User: How can a nanobody grip a site where greasy side chains lie among charged ones, given that burying an unpaired charge costs energy? The target is a streptococcal 4'-phosphopantetheinyl transferase, or one domain of it.

Target sequence: MIYGHGIDIQNFERTRVLLEKYDSIMVDLIYTENEWKFIKQCNTDCIFRATLLFSLKESASKALGTGFRGIKYSDIEIKIEKQAYILNIKEGLFKDNFNALLSFTCDRNNIYTSVILEVEYE

Starting nanobody: QVQLVESGGGSVQAGGSLRLSCAASGVDRGRVAMGWFRQAPGKQREFVAAINIPSGSTYYADSVKGRFTITRDNAKNTMYLQMDSLKPEDTAVYYCNARELPSDLSVYEYWGQGTQVTVSS

Computed backbone of the complex, before any changes:
Amino acid sequence: MIYGHGIDIQNFERTRVLLEKYDSIMVDLIYTENEWKFIKQCNTDCIFRATLLFSLKESASKALGTGFRGIKYSDIEIKIEKQAYILNIKEGLFKDNFNALLSFTCDRNNIYTSVILEVEYE
Amino acid sequence: QVQLVESGGGSVQAGGSLRLSCAASGVDRGRVAMGWFRQAPGKQREFVAAINIPSGSTYYADSVKGRFTITRDNAKNTMYLQMDSLKPEDTAVYYCNARELPSDLSVYEYWGQGTQVTVSS
């Protein structure tokens, strides 16, 4: 059963400005430690990774129907496993067990993301 | 519309304590870092302390570590700076700062009007 769907668009230049202008305090508002490690491991893809992860988290919050009111950015984590992006939601925040379907595309200026949350039957 | 209102400044003798408050309105607590900067006459504005409002993580300039403590009261949308063991070199105008991240990665930065702290020998 589909629980929710969220879509989002994010601009590469705004991400570049964030990463160049602001300190670790702003980074800590957005990304988990593991997400930041993944972003920093790149040589040339840091802006792409940062923009993608932020947009996926925004899409996820929309699919949950909460936005980030009552949950933190750190309550949603994007993990990378074998070239796939996996959504994790902090245990105990919701009674439902979610299966997440993530997709994205980009053009020259922006990343576009989509998150569908399904309720799992176990 | 974000508004930041400082209070608690004043004059104190060296070794004394003051507690600054910053009441915030219009911020999204899920996406804001708050903090204090100070500016002494003839000097550049310098970082003092900050707090990640959602997580409670704190950050301090080396010159104030162990003497100053930043805390938050999320129910009142208020941030506090407890300043202990004050020194004459802590004399400055103290500014409350908020940095808010909306859903499009634009960073909005807001400043209070400042409150004077004077530490006499």

Advisor: It has to match both shape and polarity across the target's helices and loops. All structures and binding effects here are computer predictions, not bench measurements. Numbering is sequential along each chain, not an antibody scheme. Mutations are always in the binder, and each trial is compared with the baseline, the best design so far.

User: What does p.Arg31Phe + p.Val32Ile do in CDR1?

Advisor: The pair is predicted to be severely damaging. Originally both residues graze the target's Leu29, and Arg31 also its Tyr73. The variant has no reliable pose, so contacts cannot explain the loss.

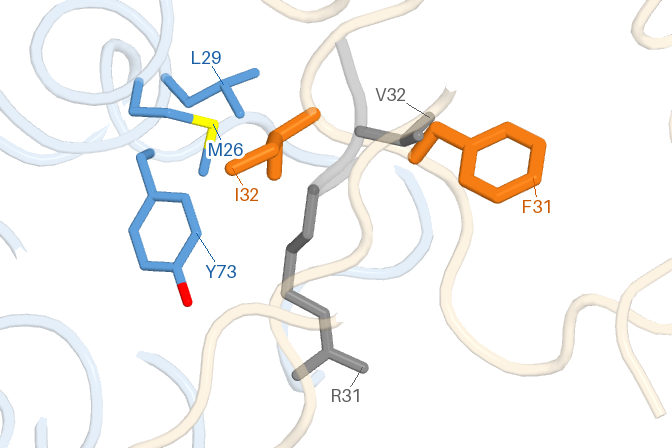
p.Arg31Phe + p.Val32Ile overlaid on the earlier pose near target Met26, Leu29 and Tyr73, with old side chains gray, new ones orange and target residues blue. Here and below, any dashes link polar atoms that lie close in one sampled model; the text counts only contacts that most of the models share.

User: And p.Leu101Phe + p.Leu105Lys in CDR3?

Advisor: This too is predicted to be severely damaging. Leu101 originally rests against target Met26, Ile30 and Phe54, and Leu105 against target Thr15 and Phe54. The variant cannot be placed with confidence, but extra bulk or charge may suit this greasy patch poorly.

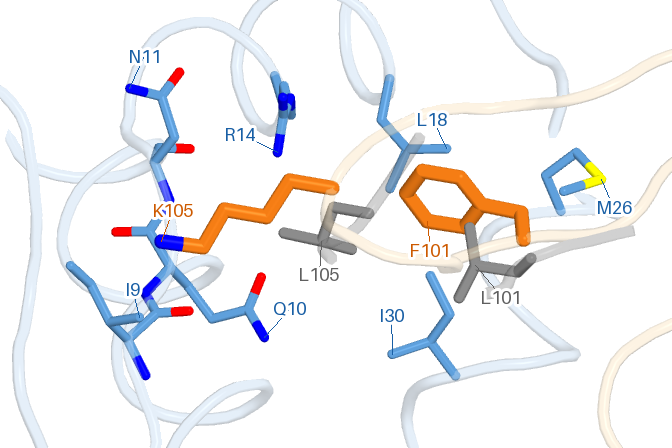
p.Leu101Phe + p.Leu105Lys overlaid on the earlier pose near target Arg14, Leu18, Met26 and Ile30.

User: What about p.Arg31Lys + p.Ser57Arg?

Advisor: The combination is predicted to be advantageous and becomes the baseline. Lys31 lies against target Phe68 and Tyr73, where arginine made only glancing contacts. In CDR2, Arg57 forms a salt bridge with target Asp28, whereas serine had no steady partner. Binder Asp104 also settles against target Arg14. Either mutation could carry the gain.

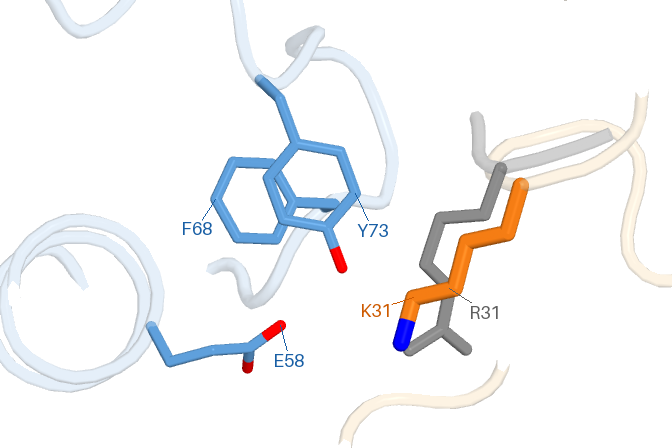
p.Arg31Lys near target Glu58, Phe68 and Tyr73.

User: How does p.Leu101Met + p.Ser106Thr fare?

Advisor: It is predicted to be damaging. Methionine meets target Met26 and Ile30 as leucine does, and position 106 only brushes target Arg14 either way. The contacts leave the decline unexplained.

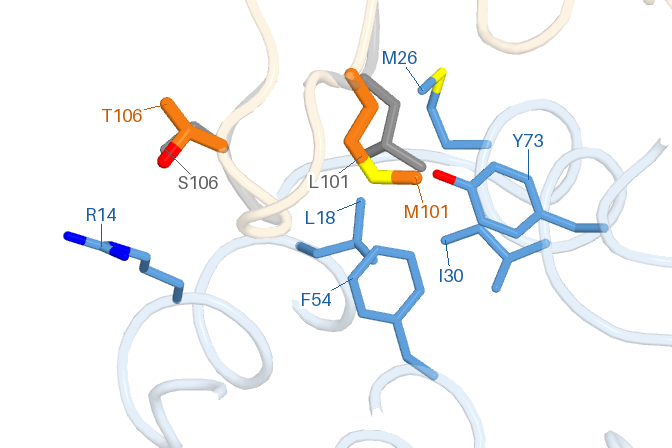
p.Leu101Met + p.Ser106Thr near target Arg14, Met26, Ile30 and Phe54.

User: What happens with p.Ser55Arg + p.Arg99Gln?

Advisor: Together they are predicted to be severely damaging. Ser55 hardly reaches target Lys72, while Arg55 contacts target Lys72 and Ser74 and bonds to Asp28's side chain and backbone. Gln99 touches target Tyr22 and Met26 but loses arginine's salt bridge to Asp23. That loss, or crowding of positive charge around target Asp28, may outweigh the new contacts.

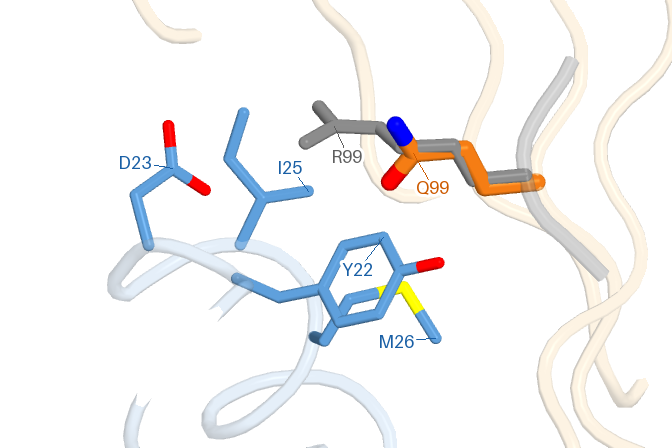
p.Arg99Gln near target Tyr22, Asp23, Ile25 and Met26.

User: And p.Asp28Asn + p.Gly30Leu in CDR1?

Advisor: These are predicted to be advantageous, and both enter the baseline. The binder's Asp28 had no stable contact, but Asn28 hydrogen-bonds to the backbone of target Phe68. Gly30 only skimmed that residue, whereas Leu30 covers target Arg69, Gly70 and Ile71. Binder Lys31 and Leu101 also gain contacts with target Tyr73. An amide and a larger nonpolar side chain seem to suit this target loop.

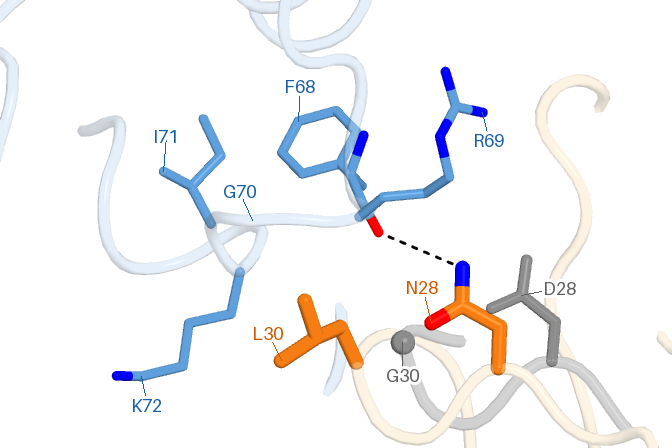
p.Asp28Asn + p.Gly30Leu beside the target loop from Phe68 to Lys72.

User: What does p.Lys31Arg + p.Val32Ile do?

Advisor: The pair is predicted to be damaging. Arg31 still leans on target Tyr73 but loses lysine's hydrogen bond to it and the contact with Phe68. Position 32 remains at the fringe of target Leu29. Lysine probably fits better, although Ile32 appears in both unfavorable trials at these positions and may share the blame.

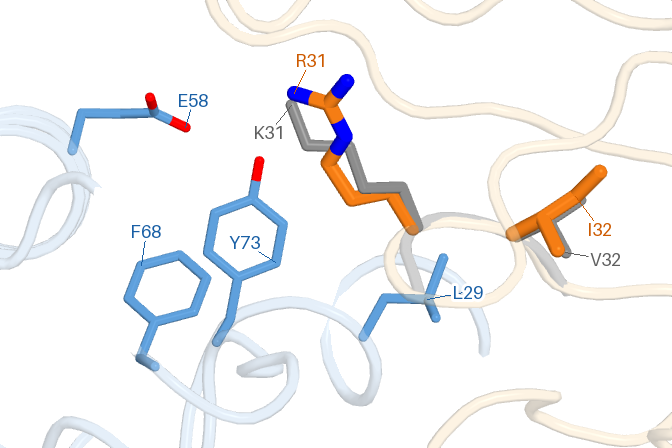
p.Lys31Arg + p.Val32Ile near target Leu29, Phe68 and Tyr73.

User: How about p.Ala50Met + p.Pro102Gly?

Advisor: This trial is predicted to be advantageous and sets the new baseline. In CDR2, Met50 fits against target Ile25, which alanine scarcely reached, though binder Ala33 loses its hold on target Leu29. Gly102, like proline, only skirts target Phe54 and Tyr73. Better hydrophobic filling, a freer CDR3 backbone, or both could be responsible.

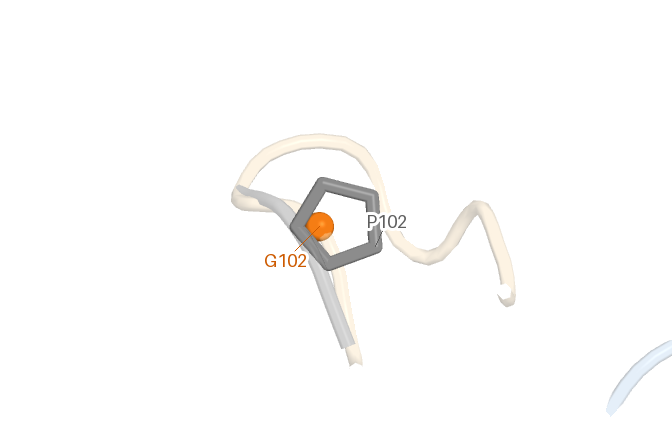
p.Pro102Gly, with no target residue close enough to be drawn.

User: And p.Ala33Arg + p.Tyr59Phe?

Advisor: They are predicted to be severely damaging. Unlike the small alanine, Arg33 in CDR1 presses on target Ile25, Met26 and Leu29 and pairs with Asp23. Phe59 in CDR2 stays on target Ile25 but lacks the hydroxyl that bonded to Asp28. The missing bond and a charge among greasy residues are both plausible costs.

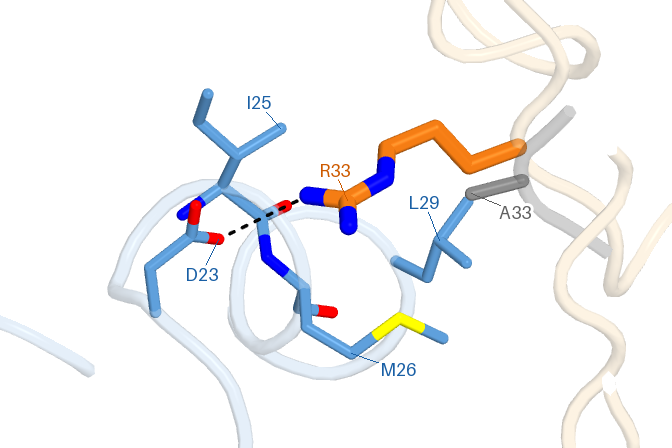
p.Ala33Arg near target Asp23, Ile25, Met26 and Leu29.

User: What comes of p.Gly102Asp + p.Ser103Tyr?

Advisor: The change is predicted to be severely damaging. Ser103's backbone hydrogen bond to target Gln10 disappears, while Tyr103 merely grazes target Glu58 and Asp102 grazes Tyr73. Larger side chains may displace this stretch of CDR3.

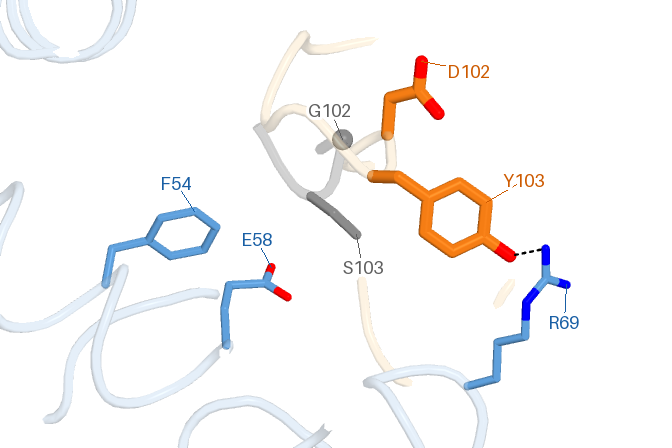
p.Gly102Asp + p.Ser103Tyr near target Phe54, Glu58 and Arg69.

User: What about p.Pro54Gly + p.Tyr59Asn in CDR2?

Advisor: This pairing is predicted to be damaging. Glycine gives up most of proline's contact with target Leu29 and Lys72. Asn59 still touches target Ile25 but drops the hydrogen bond to Asp28. Binder Asn52 and Ser55 gain bonds to that aspartate, apparently without making up the loss.

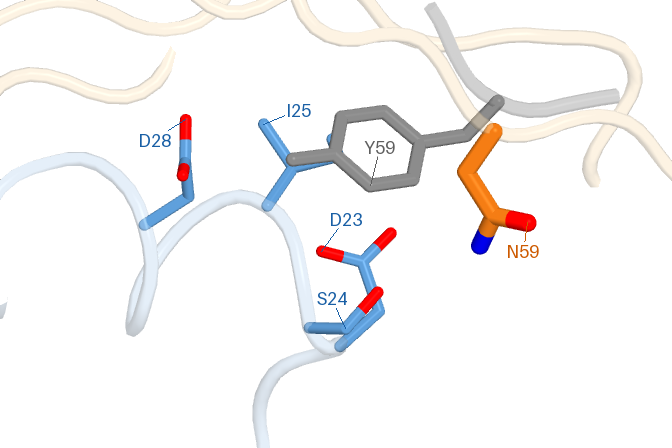
p.Tyr59Asn near target Asp23, Ile25 and Asp28.

User: How does p.Asn28Phe + p.Asp104Asn do?

Advisor: It is predicted to be damaging. Phe28 finds no lasting partner, forfeiting the bond to target Phe68's backbone. Neutral Asn104 cannot keep aspartate's salt bridge with target Arg14. Either lost polar interaction could account for the result.

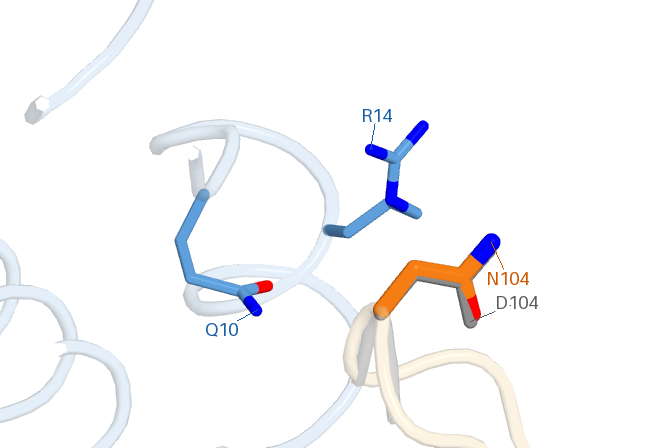
p.Asp104Asn near target Gln10 and Arg14.

User: And p.Gly102Leu + p.Val107Leu?

Advisor: These are also predicted to be damaging. Leu107 covers target Tyr22 and Met26 just as valine does, and Leu102 hardly meets target Phe54. Meanwhile binder Leu101 loses target Met26, suggesting that the added bulk disturbs the loop's fit.

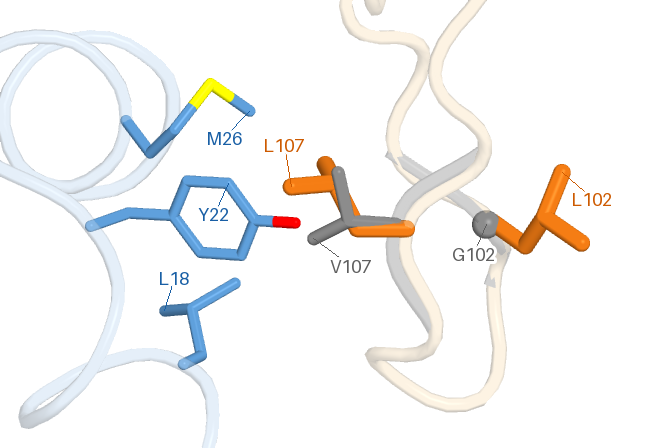
p.Gly102Leu + p.Val107Leu near target Leu18, Tyr22 and Met26.

User: What does p.Tyr59Arg + p.Leu101Phe do?

Advisor: The combination is predicted to be severely damaging. Arg59 abandons target Ile25 and Asp28 for a salt bridge with Asp23. Phe101 keeps target Met26 and Ile30 and adds Leu29, but loses Phe54 and Tyr73. Every replacement tried at either position accompanies a decline, though none is isolated.

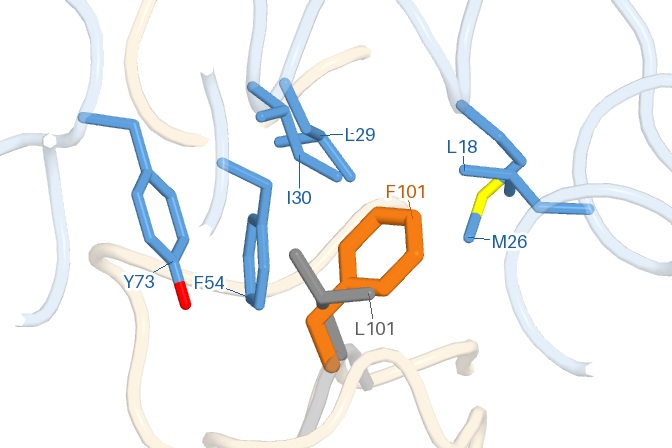
p.Leu101Phe among target Met26, Leu29, Ile30, Phe54 and Tyr73.

User: And p.Asn52Leu + p.Leu105Glu?

Advisor: The pair is predicted to be damaging. In CDR2, Leu52 touches target Asp28 and Leu29 but lacks asparagine's hydrogen bond to the Asp28 backbone. Glu105 keeps target Phe54, loses Thr15, and gains a salt bridge with Arg14 and a backbone hydrogen bond involving Tyr22. However, it sits near target Glu58, where repulsion may offset those gains. Binder Asn28 also loses its bond to target Phe68.

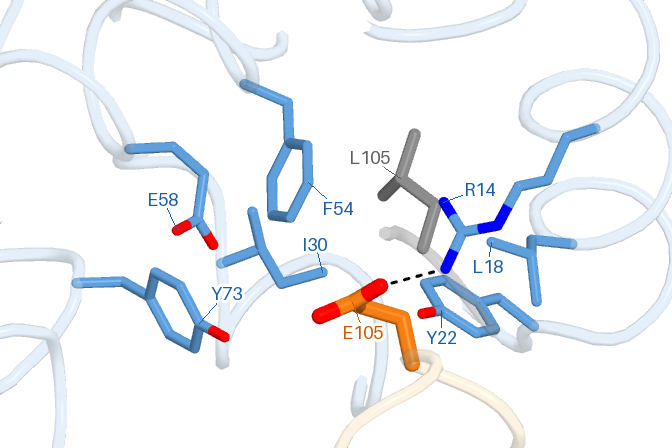
p.Leu105Glu near target Arg14, Tyr22, Phe54 and Glu58.

User: Which design is best overall?

Advisor: It is the baseline carrying p.Asp28Asn + p.Gly30Leu + p.Arg31Lys + p.Ala50Met + p.Ser57Arg + p.Pro102Gly. It is predicted to be far better than the start, with a confidently modelled interface.

Final sequence: QVQLVESGGGSVQAGGSLRLSCAASGVNRLKVAMGWFRQAPGKQREFVAMINIPSGRTYYADSVKGRFTITRDNAKNTMYLQMDSLKPEDTAVYYCNARELGSDLSVYEYWGQGTQVTVSS

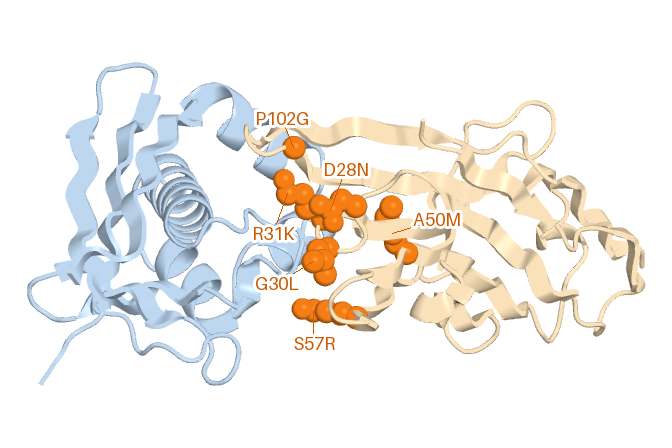
The final complex, with the target pale blue, the binder pale orange and side chains that differ from the start as orange spheres.

User: What does this target want from a binder?

Advisor: The predictions favor nonpolar contact along the target's helices: binder Met50 and Tyr59 on Ile25, Pro54 on Leu29, Leu101 and Leu105 around Phe54, and Arg99 and Val107 over Tyr22 and Met26. On the target's loop, they favor binder Leu30 along Arg69 to Ile71 and Lys31 against Tyr73.

They also favor precise polar partners. Target Asp28 takes the binder's Arg57 charge, Tyr59 hydroxyl and Asn52 amide. Target Arg14 pairs with binder Asp104, target Gln10 with the backbone of binder Ser103, and the backbone of target Phe68 with binder Asn28.

They disfavor charge at binder positions 33 and 105, an aromatic ring at 101, bulk at 102 and 103, and replacing Tyr59. A new salt bridge does not guarantee a gain. Since every trial changes two residues, these preferences for single positions remain inferences.